Biochemist: The target is the catalytic subunit of molybdopterin synthase from Gammaproteobacteria: MGVFVQRERFDVAAAYRDLLSAHPGAAVVTFTGYVRDFGQGGAVNALELEHYPGMAERVLYELGQSASSRFGLRGWQLIHRYGKLGTGEPIVWVGTVADHRTAAFDSCNFIMDVLKTDAPFWKREHSGGQSHWVEANGDDAKRRRQWRGR

The starting design is a 75-residue minibinder: SNTLNAKQFRQLVALMRQGHEKRDRVLREMRASGKATAEDIDRAMRQLMEEQAKIVGEFKARAFAKNAREAARRQ

The two are predicted to dock like this:
Amino acid sequence: MGVFVQRERFDVAAAYRDLLSAHPGAAVVTFTGYVRDFGQGGAVNALELEHYPGMAERVLYELGQSASSRFGLRGWQLIHRYGKLGTGEPIVWVGTVADHRTAAFDSCNFIMDVLKTDAPFWKREHSGGQSHWVEANGDDAKRRRQWRGR
Amino acid sequence: SNTLNAKQFRQLVALMRQGHEKRDRVLREMRASGKATAEDIDRAMRQLMEEQAKIVGEFKARAFAKNAREAARRQ
Repeated sequence: MGVFVQRERFDVAAAYRDLLSAHPGAAVVTFTGYVRDFGQGGAVNALELEHYPGMAERVLYELGQSASSRFGLRGWQLIHRYGKLGTGEPIVWVGTVADHRTAAFDSCNFIMDVLKTDAPFWKREHSGGQSHWVEANGDDAKRRRQWRGR
Repeated sequence: SNTLNAKQFRQLVALMRQGHEKRDRVLREMRASGKATAEDIDRAMRQLMEEQAKIVGEFKARAFAKNAREAARRQ
């Protein structure tokens, strides 16, 4: 269980092993998000993420704890990067461990849906030597609303 | 402990959403104006980020103080 907010690249395979070593369970779901080569301003060569120190860690920690309580997780882990990330680099990793697959899947979806709309990262895409602040995605807002019903 | 309860977490999420909505509105308005430079937009976004950090920080401080007072009363 834990949150890492860091500039440095992380090793997805190591994160997976560490999660299961600390929290063995019957079902594991993971999600990894990567920098796409296409975005709102056309071709993308880098994604830049900004945040304030301390704020992102707390928000993500409370999100993981909420998911754990809501779905009955055995363990969870979140890794999120910040700074300027090149195309194809990993941005975020979420792992959830539960006794049953439904809890593991639903909690991972819940974490990602809340994270994409409410996490305190502000994004700029770099394209052709210029940068462009990323606007919110309406589909992400729609997915976020599905969780308000408890 | 420095943990938010479920109600406090929902309140924190709502504050974050409000900040993101303001950011998106300001960004769209500045782009639509035709008068804002890239530097103007960058400055406005950074100012909004600082404002959001203060709002969230103050909310957490009040929530933790309330939790501590409630825990002390139960002792």

How does it sit?

Structural biologist: Every structure and binding outcome here comes from computation, not measurement. The binder lays two helices on the target. On the first, Phe9 rests against the target helix bearing Glu62, Met16 and Arg17 meet the target's Asp118, and Leu27 and Arg31 reach its Trp133 and Glu135. On the second, Met45, Leu48 and Met49 cover the target's Trp122, while Asp42 and Arg46 form salt bridges with its Arg124 and Glu50, respectively.

Biochemist: What does Phe9→Gln + Arg31→Gly do to the binder?

Structural biologist: It is predicted to bind more weakly, and has no reliable pose. The substitutions remove the ring that lay against the target's Glu62, Leu63 and Ser66, and the charge that paired with its Glu135. Glycine may also loosen the helix, but the effects cannot be separated.

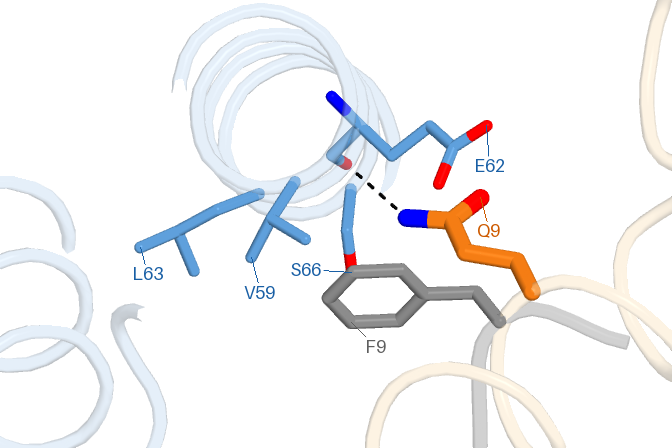
Phe9→Gln, with the old side chain gray, the new one orange, and target residues Val59, Glu62, Leu63 and Ser66 blue. Throughout, dashed lines are the polar contacts of just the one model drawn; the text follows the consensus of the predictions, so the two can differ.

Biochemist: And Val13→Asp + Ala53→Leu?

Structural biologist: Weaker binding is predicted here too, with the binder's placement uncertain. Val13 touched the target's Asp118, which would probably repel an aspartate. Ala53 sat against the target's Tyr52 and Met55, where leucine may not fit.

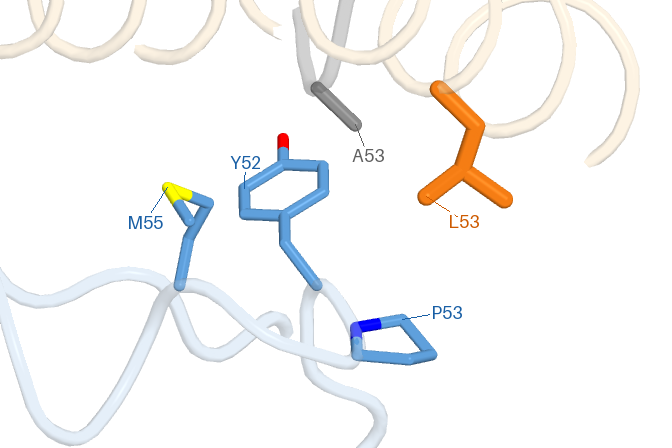
Ala53→Leu beside the target's Tyr52, Pro53 and Met55.

Biochemist: What about Arg23→Met + Asp24→Ile?

Structural biologist: This variant is predicted to bind more weakly than the start. These first-helix residues lay against the target's Trp122 and Ala136, respectively. Both trade a charge for a hydrophobic side chain, but without a trustworthy pose the cause stays open.

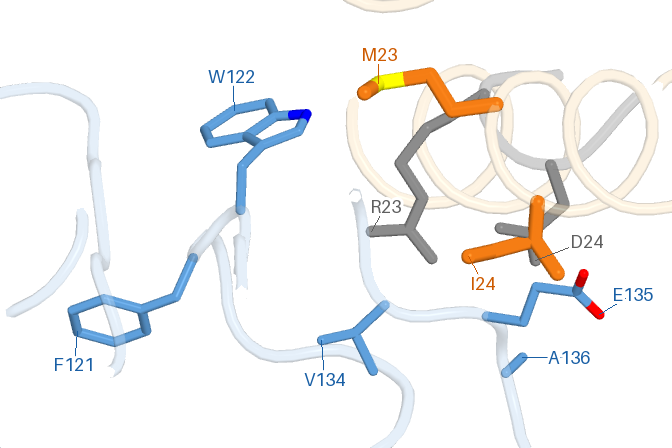
Arg23→Met + Asp24→Ile near the target's Trp122, Glu135 and Ala136.

Biochemist: How does Gly19→Tyr fare?

Structural biologist: It is predicted to bind more tightly and becomes the best design so far. Neither residue makes steady contact with the target, so the effect looks indirect; replacing glycine may steady the first helix. The pose shifts, bringing Phe9 against the target's Arg58 and Val59, while Leu4 moves its backbone hydrogen bond from the target's Glu62 to Arg58.

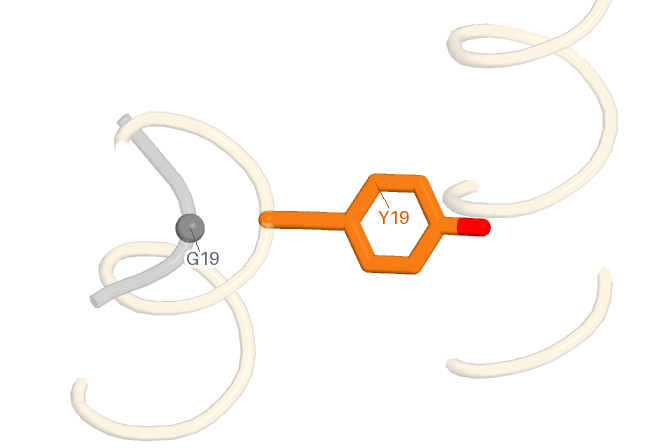
Gly19→Tyr, with no target residue near enough to draw.

Biochemist: With Tyr19 in place, what does Leu48→Phe do?

Structural biologist: Predicted binding weakens. Either side chain touches the target's Trp122, but with phenylalanine the binder's Gln52 loses its hydrogen bond to that tryptophan, and Leu12 and Leu27 leave the target's Met55 and Trp133. The rigid ring may disturb the surrounding fit.

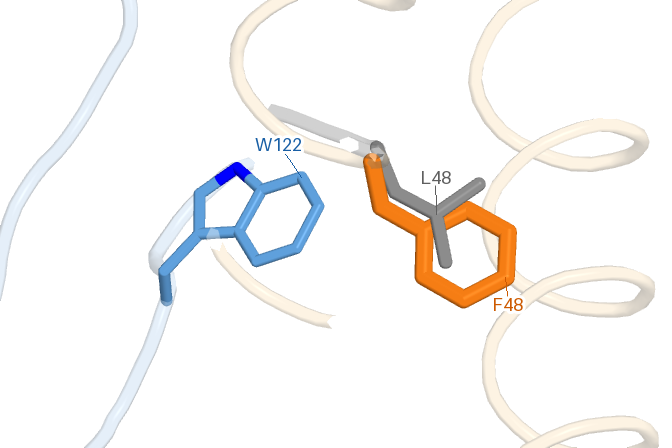
Leu48→Phe against the target's Trp122.

Biochemist: And Arg31→Tyr + Val56→Tyr?

Structural biologist: The pair is predicted to bind more tightly, and both are kept. Tyr31 retains the hydrogen bond to the backbone of the target's Trp133, though arginine's links to His132 and Glu135 go. Val56 touched the target's Tyr52, whereas Tyr56 lies against its Met55 and Arg58 in a shifted pose. A broad ring plausibly suits those long side chains, but neither substitution can be credited alone.

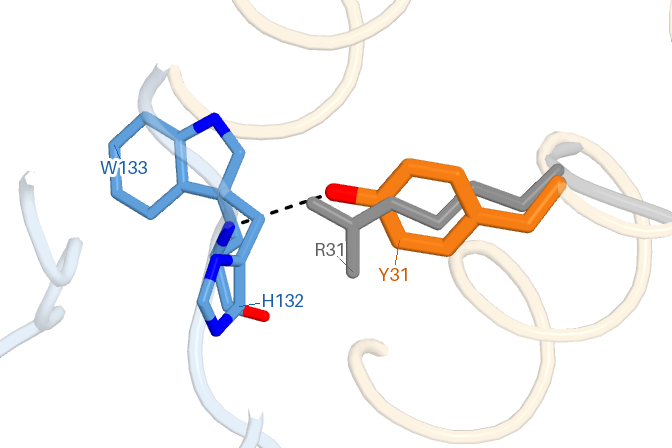
Arg31→Tyr by the target's His132 and Trp133, with the old binder laid onto the new pose.

Biochemist: What happens with Asp42→Asn + Arg46→Glu?

Structural biologist: Predicted binding is far weaker, and no dependable pose emerges. Asp42 paired with the target's Arg124 and hydrogen-bonded to its Trp133, while Arg46 paired with its Glu50. Neutralizing one charge and reversing the other probably spoils that match.

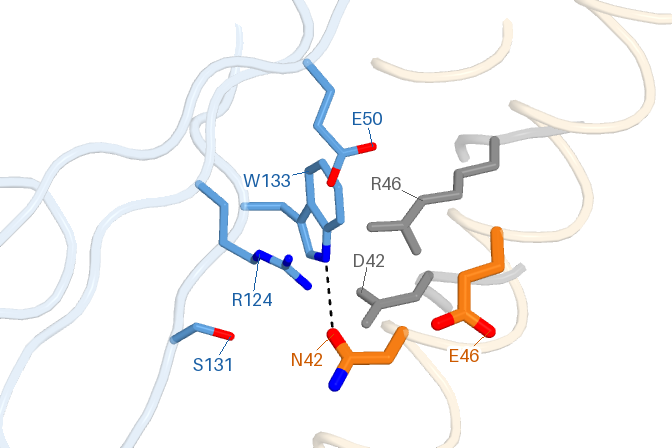
Asp42→Asn + Arg46→Glu near the target's Glu50, Arg124 and Trp133.

Biochemist: How about Ala53→Val + Tyr56→Ile?

Structural biologist: That variant is expected to bind much more weakly. Val53 keeps the target's Tyr52 but loses Met55, and Ile56 touches both without reaching its Arg58. The binder's Asn2, Leu4 and Leu12 lose contacts too. Both new side chains branch close to the backbone, which may suit the second helix poorly.

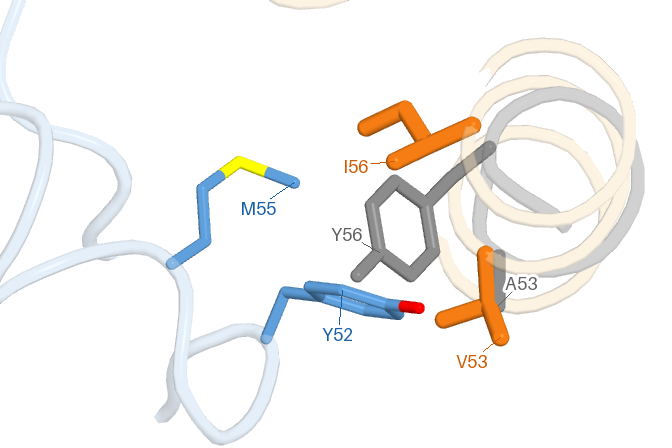
Ala53→Val + Tyr56→Ile by the target's Tyr52 and Met55, with the old binder overlaid on the new pose.

Biochemist: And Asp24→Met + Met49→Phe?

Structural biologist: Again, the prediction is much weaker binding. The binder adopts a different pose. Met24 touches the target's Trp133 and Glu135 but lacks aspartate's hydrogen bond to the Ala136 backbone. Phe49 stays on the target's Glu50 while exchanging His51 and Trp122 for Tyr52. Either change could have unseated the earlier arrangement.

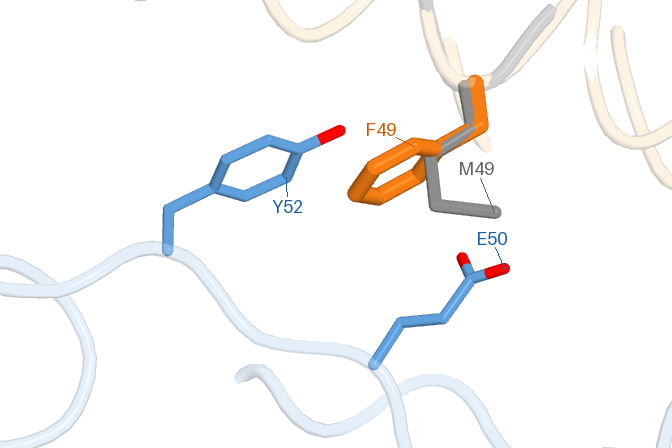
Met49→Phe near the target's Glu50 and Tyr52, with the old binder superposed on the new pose.

Biochemist: What does His20→Gln + Lys60→Met give?

Structural biologist: Tighter predicted binding, so both join the best design so far. His20 hydrogen-bonded to the backbone of the target's Ala119; Gln20 rests on its Ala136 instead. Lys60 had no steady contact, whereas Met60 lies against the target's Arg58, perhaps because an uncharged chain can approach without repulsion. The binder's Thr3 also gains a hydrogen bond to the target's Glu62, although Asp42 loses its salt bridge. Which substitution matters more is unresolved.

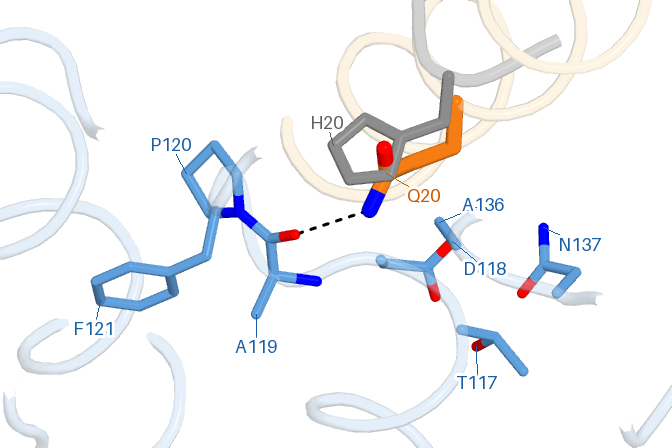
His20→Gln among target residues including Asp118, Ala119 and Ala136.

Biochemist: From there, what about Gln20→Tyr + Asp42→Tyr?

Structural biologist: It is predicted to bind far more weakly. Tyr20 adds contacts with the target's Asp118 and Ala119, and Tyr42 hydrogen-bonds to its Glu50 in place of Trp133. Meanwhile, Leu12 comes away from the target's Val59 and Glu62, and Leu27 from its Val134. The large rings may gain local contacts at the expense of the overall fit.

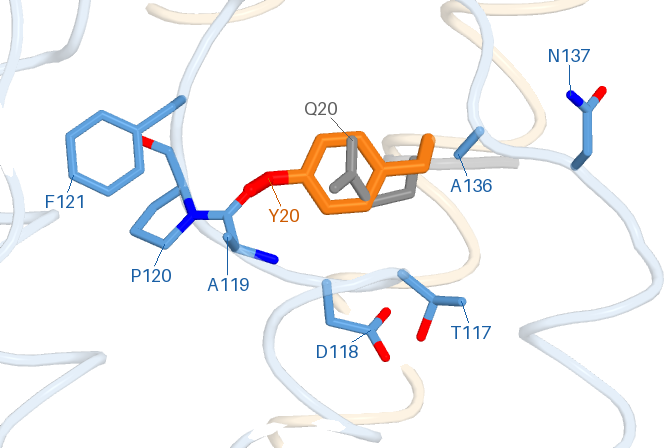
Gln20→Tyr beside the target's Asp118, Ala119 and Ala136.

Biochemist: And Arg17→Val alone?

Structural biologist: Binding is modelled as weaker. Arg17 formed a salt bridge with the target's Asp118, while the short, neutral valine makes no lasting contact. Other contacts rearrange, but losing that charge pair is the simplest explanation.

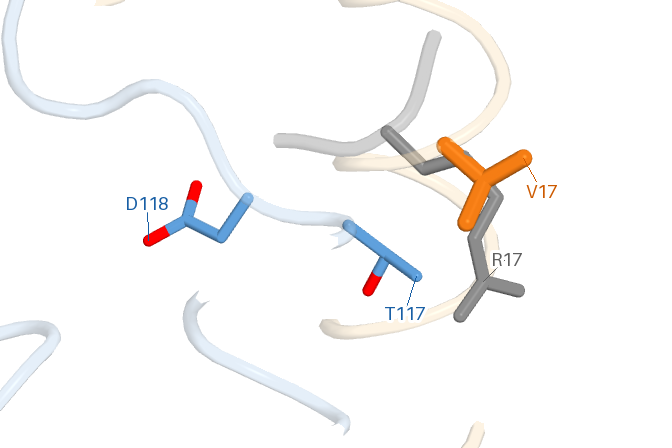
Arg17→Val near the target's Thr117 and Asp118.

Biochemist: How does Met49→Val come out?

Structural biologist: It is also predicted to bind more weakly. Valine still touches the target's Trp122 and adds Tyr52, but the binder's Met45 loses its hold on that tryptophan. Since the phenylalanine variant also fared poorly, a flexible, unbranched chain may fit best here.

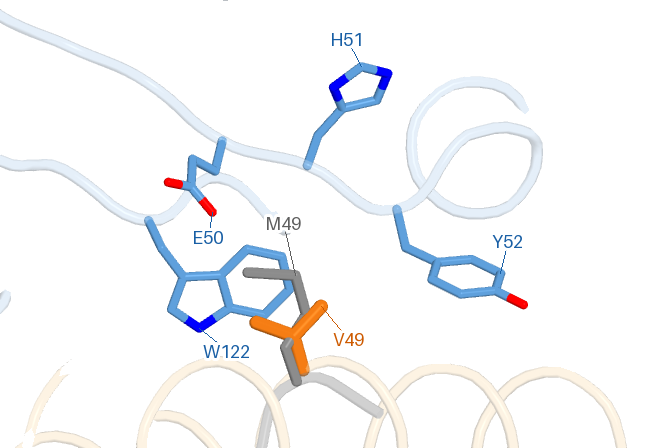
Met49→Val with the target's Glu50, His51, Tyr52 and Trp122.

Biochemist: What about Thr3→Asn + Leu27→Met?

Structural biologist: The prediction is weaker binding. In the binder's opening loop, Asn3 hydrogen-bonds to the target's Tyr61, where Thr3 reached Glu62. Met27 touches the target's Trp133, Val134 and Glu135 just as leucine did. The changed hydrogen bond might matter, but the contacts offer no clear explanation.

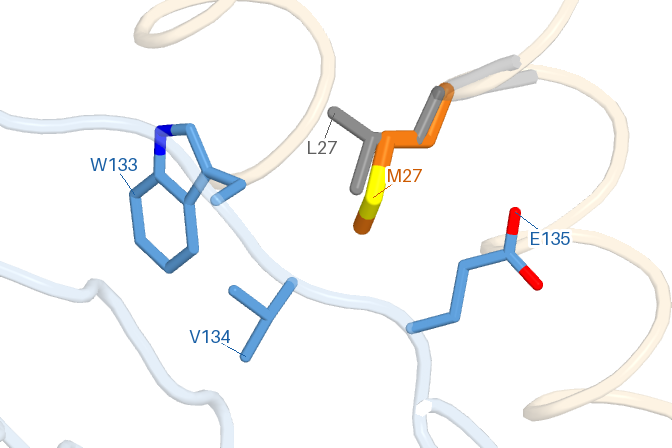
Leu27→Met against the target's Trp133, Val134 and Glu135.

Biochemist: What does Met16→Phe + Asp42→Arg do?

Structural biologist: This variant is predicted to bind far more weakly. Phe16 keeps methionine's contacts with the target's Val59, Asp118 and Pro120 and adds its Met55, though the binder's Leu12 comes off Val59. Arg42 lacks aspartate's hydrogen bond to the target's Trp133 and puts a positive charge beside its Arg124. Repulsion there is a plausible cause, but crowding by the new ring could also contribute.

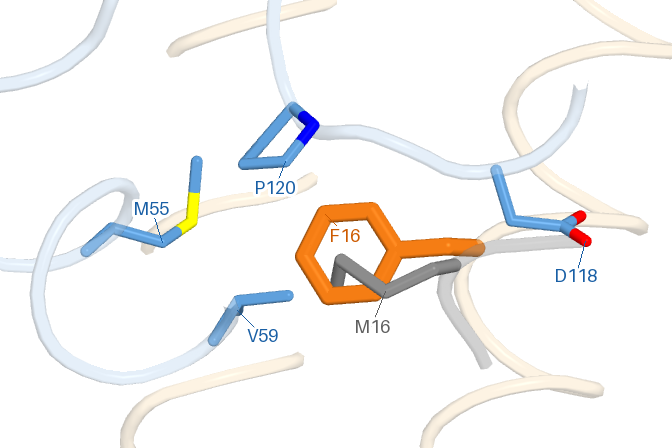
Met16→Phe among the target's Met55, Val59, Asp118 and Pro120.

Biochemist: And Leu27→Gly + Ile41→Met?

Structural biologist: Predicted binding is about the same, and the pair is not kept. Gly27 gives up leucine's contacts, and Met41 only grazes the target's Trp133, on which isoleucine rested. Gains elsewhere may compensate: Tyr31 meets the target's His132, Asp42 pairs again with its Arg124, and Met49 reaches its Glu50.

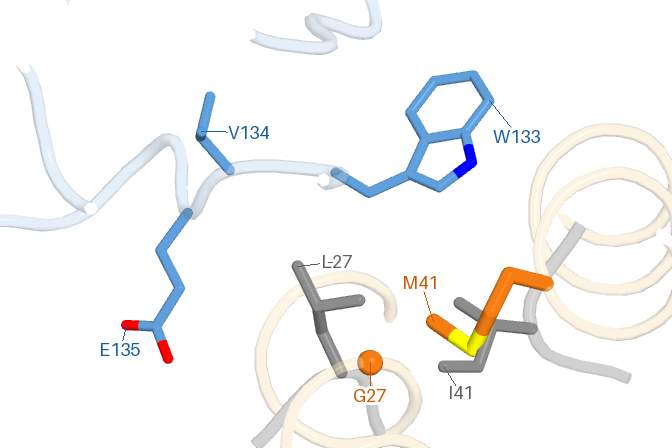
Leu27→Gly + Ile41→Met near the target's Trp133, Val134 and Glu135.

Biochemist: How does Ile55→Ser fare?

Structural biologist: It leaves predicted binding essentially unchanged, so isoleucine stays. Neither side chain at this second-helix position has a lasting contact with the target, which probably explains why a small polar residue can replace a hydrophobic one. The binder's Val13 and Asp24 pick up the target's Val114 and Ala136, respectively, without evident benefit.

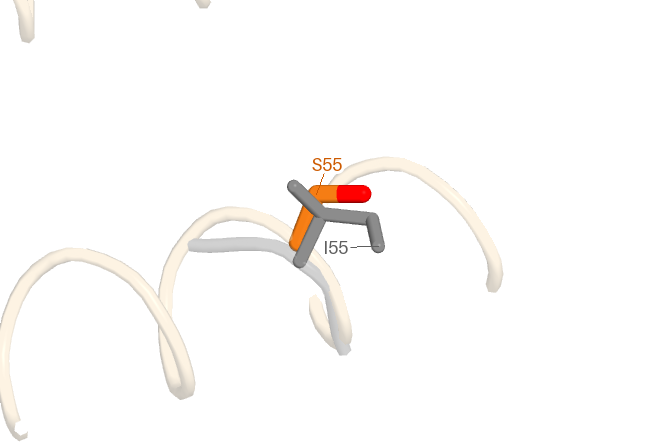
Ile55→Ser, with no target residue close enough to show.

Biochemist: What about Asp24→Asn?

Structural biologist: It is predicted to bind about as tightly as the best design so far, and is not carried forward. Asn24 still touches the target's Glu135 and hydrogen-bonds to its Ala136 backbone. It removes a negative charge near that glutamate but loses the hydrogen bond to the backbone of the target's Asn137, and the two effects may cancel.

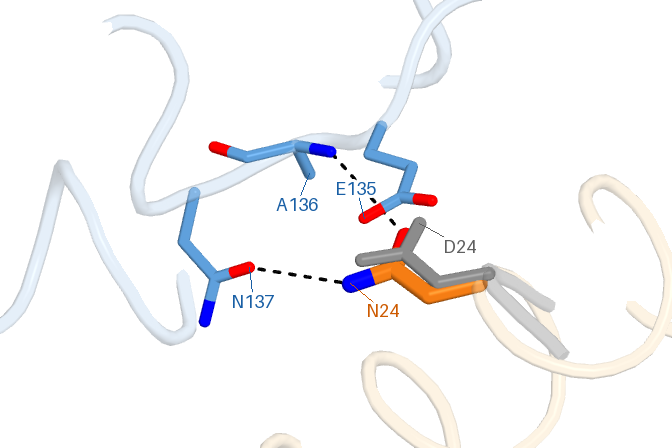
Asp24→Asn beside the target's Glu135, Ala136 and Asn137.

Biochemist: Which design is best overall?

Structural biologist: The one carrying Gly19→Tyr + His20→Gln + Arg31→Tyr + Val56→Tyr + Lys60→Met. It is predicted to bind far more tightly than the start, and its interface is modelled with confidence. Its sequence is: SNTLNAKQFRQLVALMRQYQEKRDRVLREMYASGKATAEDIDRAMRQLMEEQAKIYGEFMARAFAKNAREAARRQ

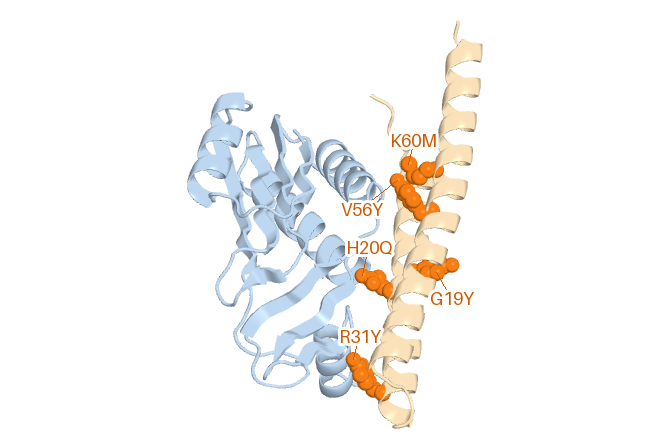
The whole final complex, with the target pale blue, the binder pale orange, and side chains that differ from the start as orange spheres.

Biochemist: So what does this target want from a binder?

Structural biologist: The predictions favor two helices with well-fitted hydrophobic side chains, flanked by matching charges. On the first helix, Phe9, Leu12 and Met16 cover the target's surface around Val59, Leu63 and Pro120. On the second, Met45, Leu48 and Met49 surround the target's Trp122, with leucine preferred to phenylalanine at 48 and methionine to valine at 49.

For charges, they favor arginine at binder position 17 facing the target's Asp118, and probably arginine at 46 facing its Glu50 and aspartate at 42 near its Trp133 and Arg124. Binder position 24 accepts aspartate or asparagine, either of which can hydrogen-bond to the target's backbone.

They also favor the binder's Tyr56 and Met60 against the target's Arg58, with Tyr31 by its Trp133 and Gln20 by its Ala136, though these arrived in pairs and share the credit. Tyrosine in place of glycine at binder position 19 helps on its own, apparently indirectly.

The things to avoid, on these predictions, are removing Arg17, adding like charges opposite the target's Asp118, Glu50 or Arg124, and assuming that more bulk means a better fit. Variants with tyrosines at binder positions 20 and 42, a larger residue at 53, or a hydrophobic one at 24 are all predicted to bind more weakly, although each carries two substitutions and the blame cannot be assigned to one.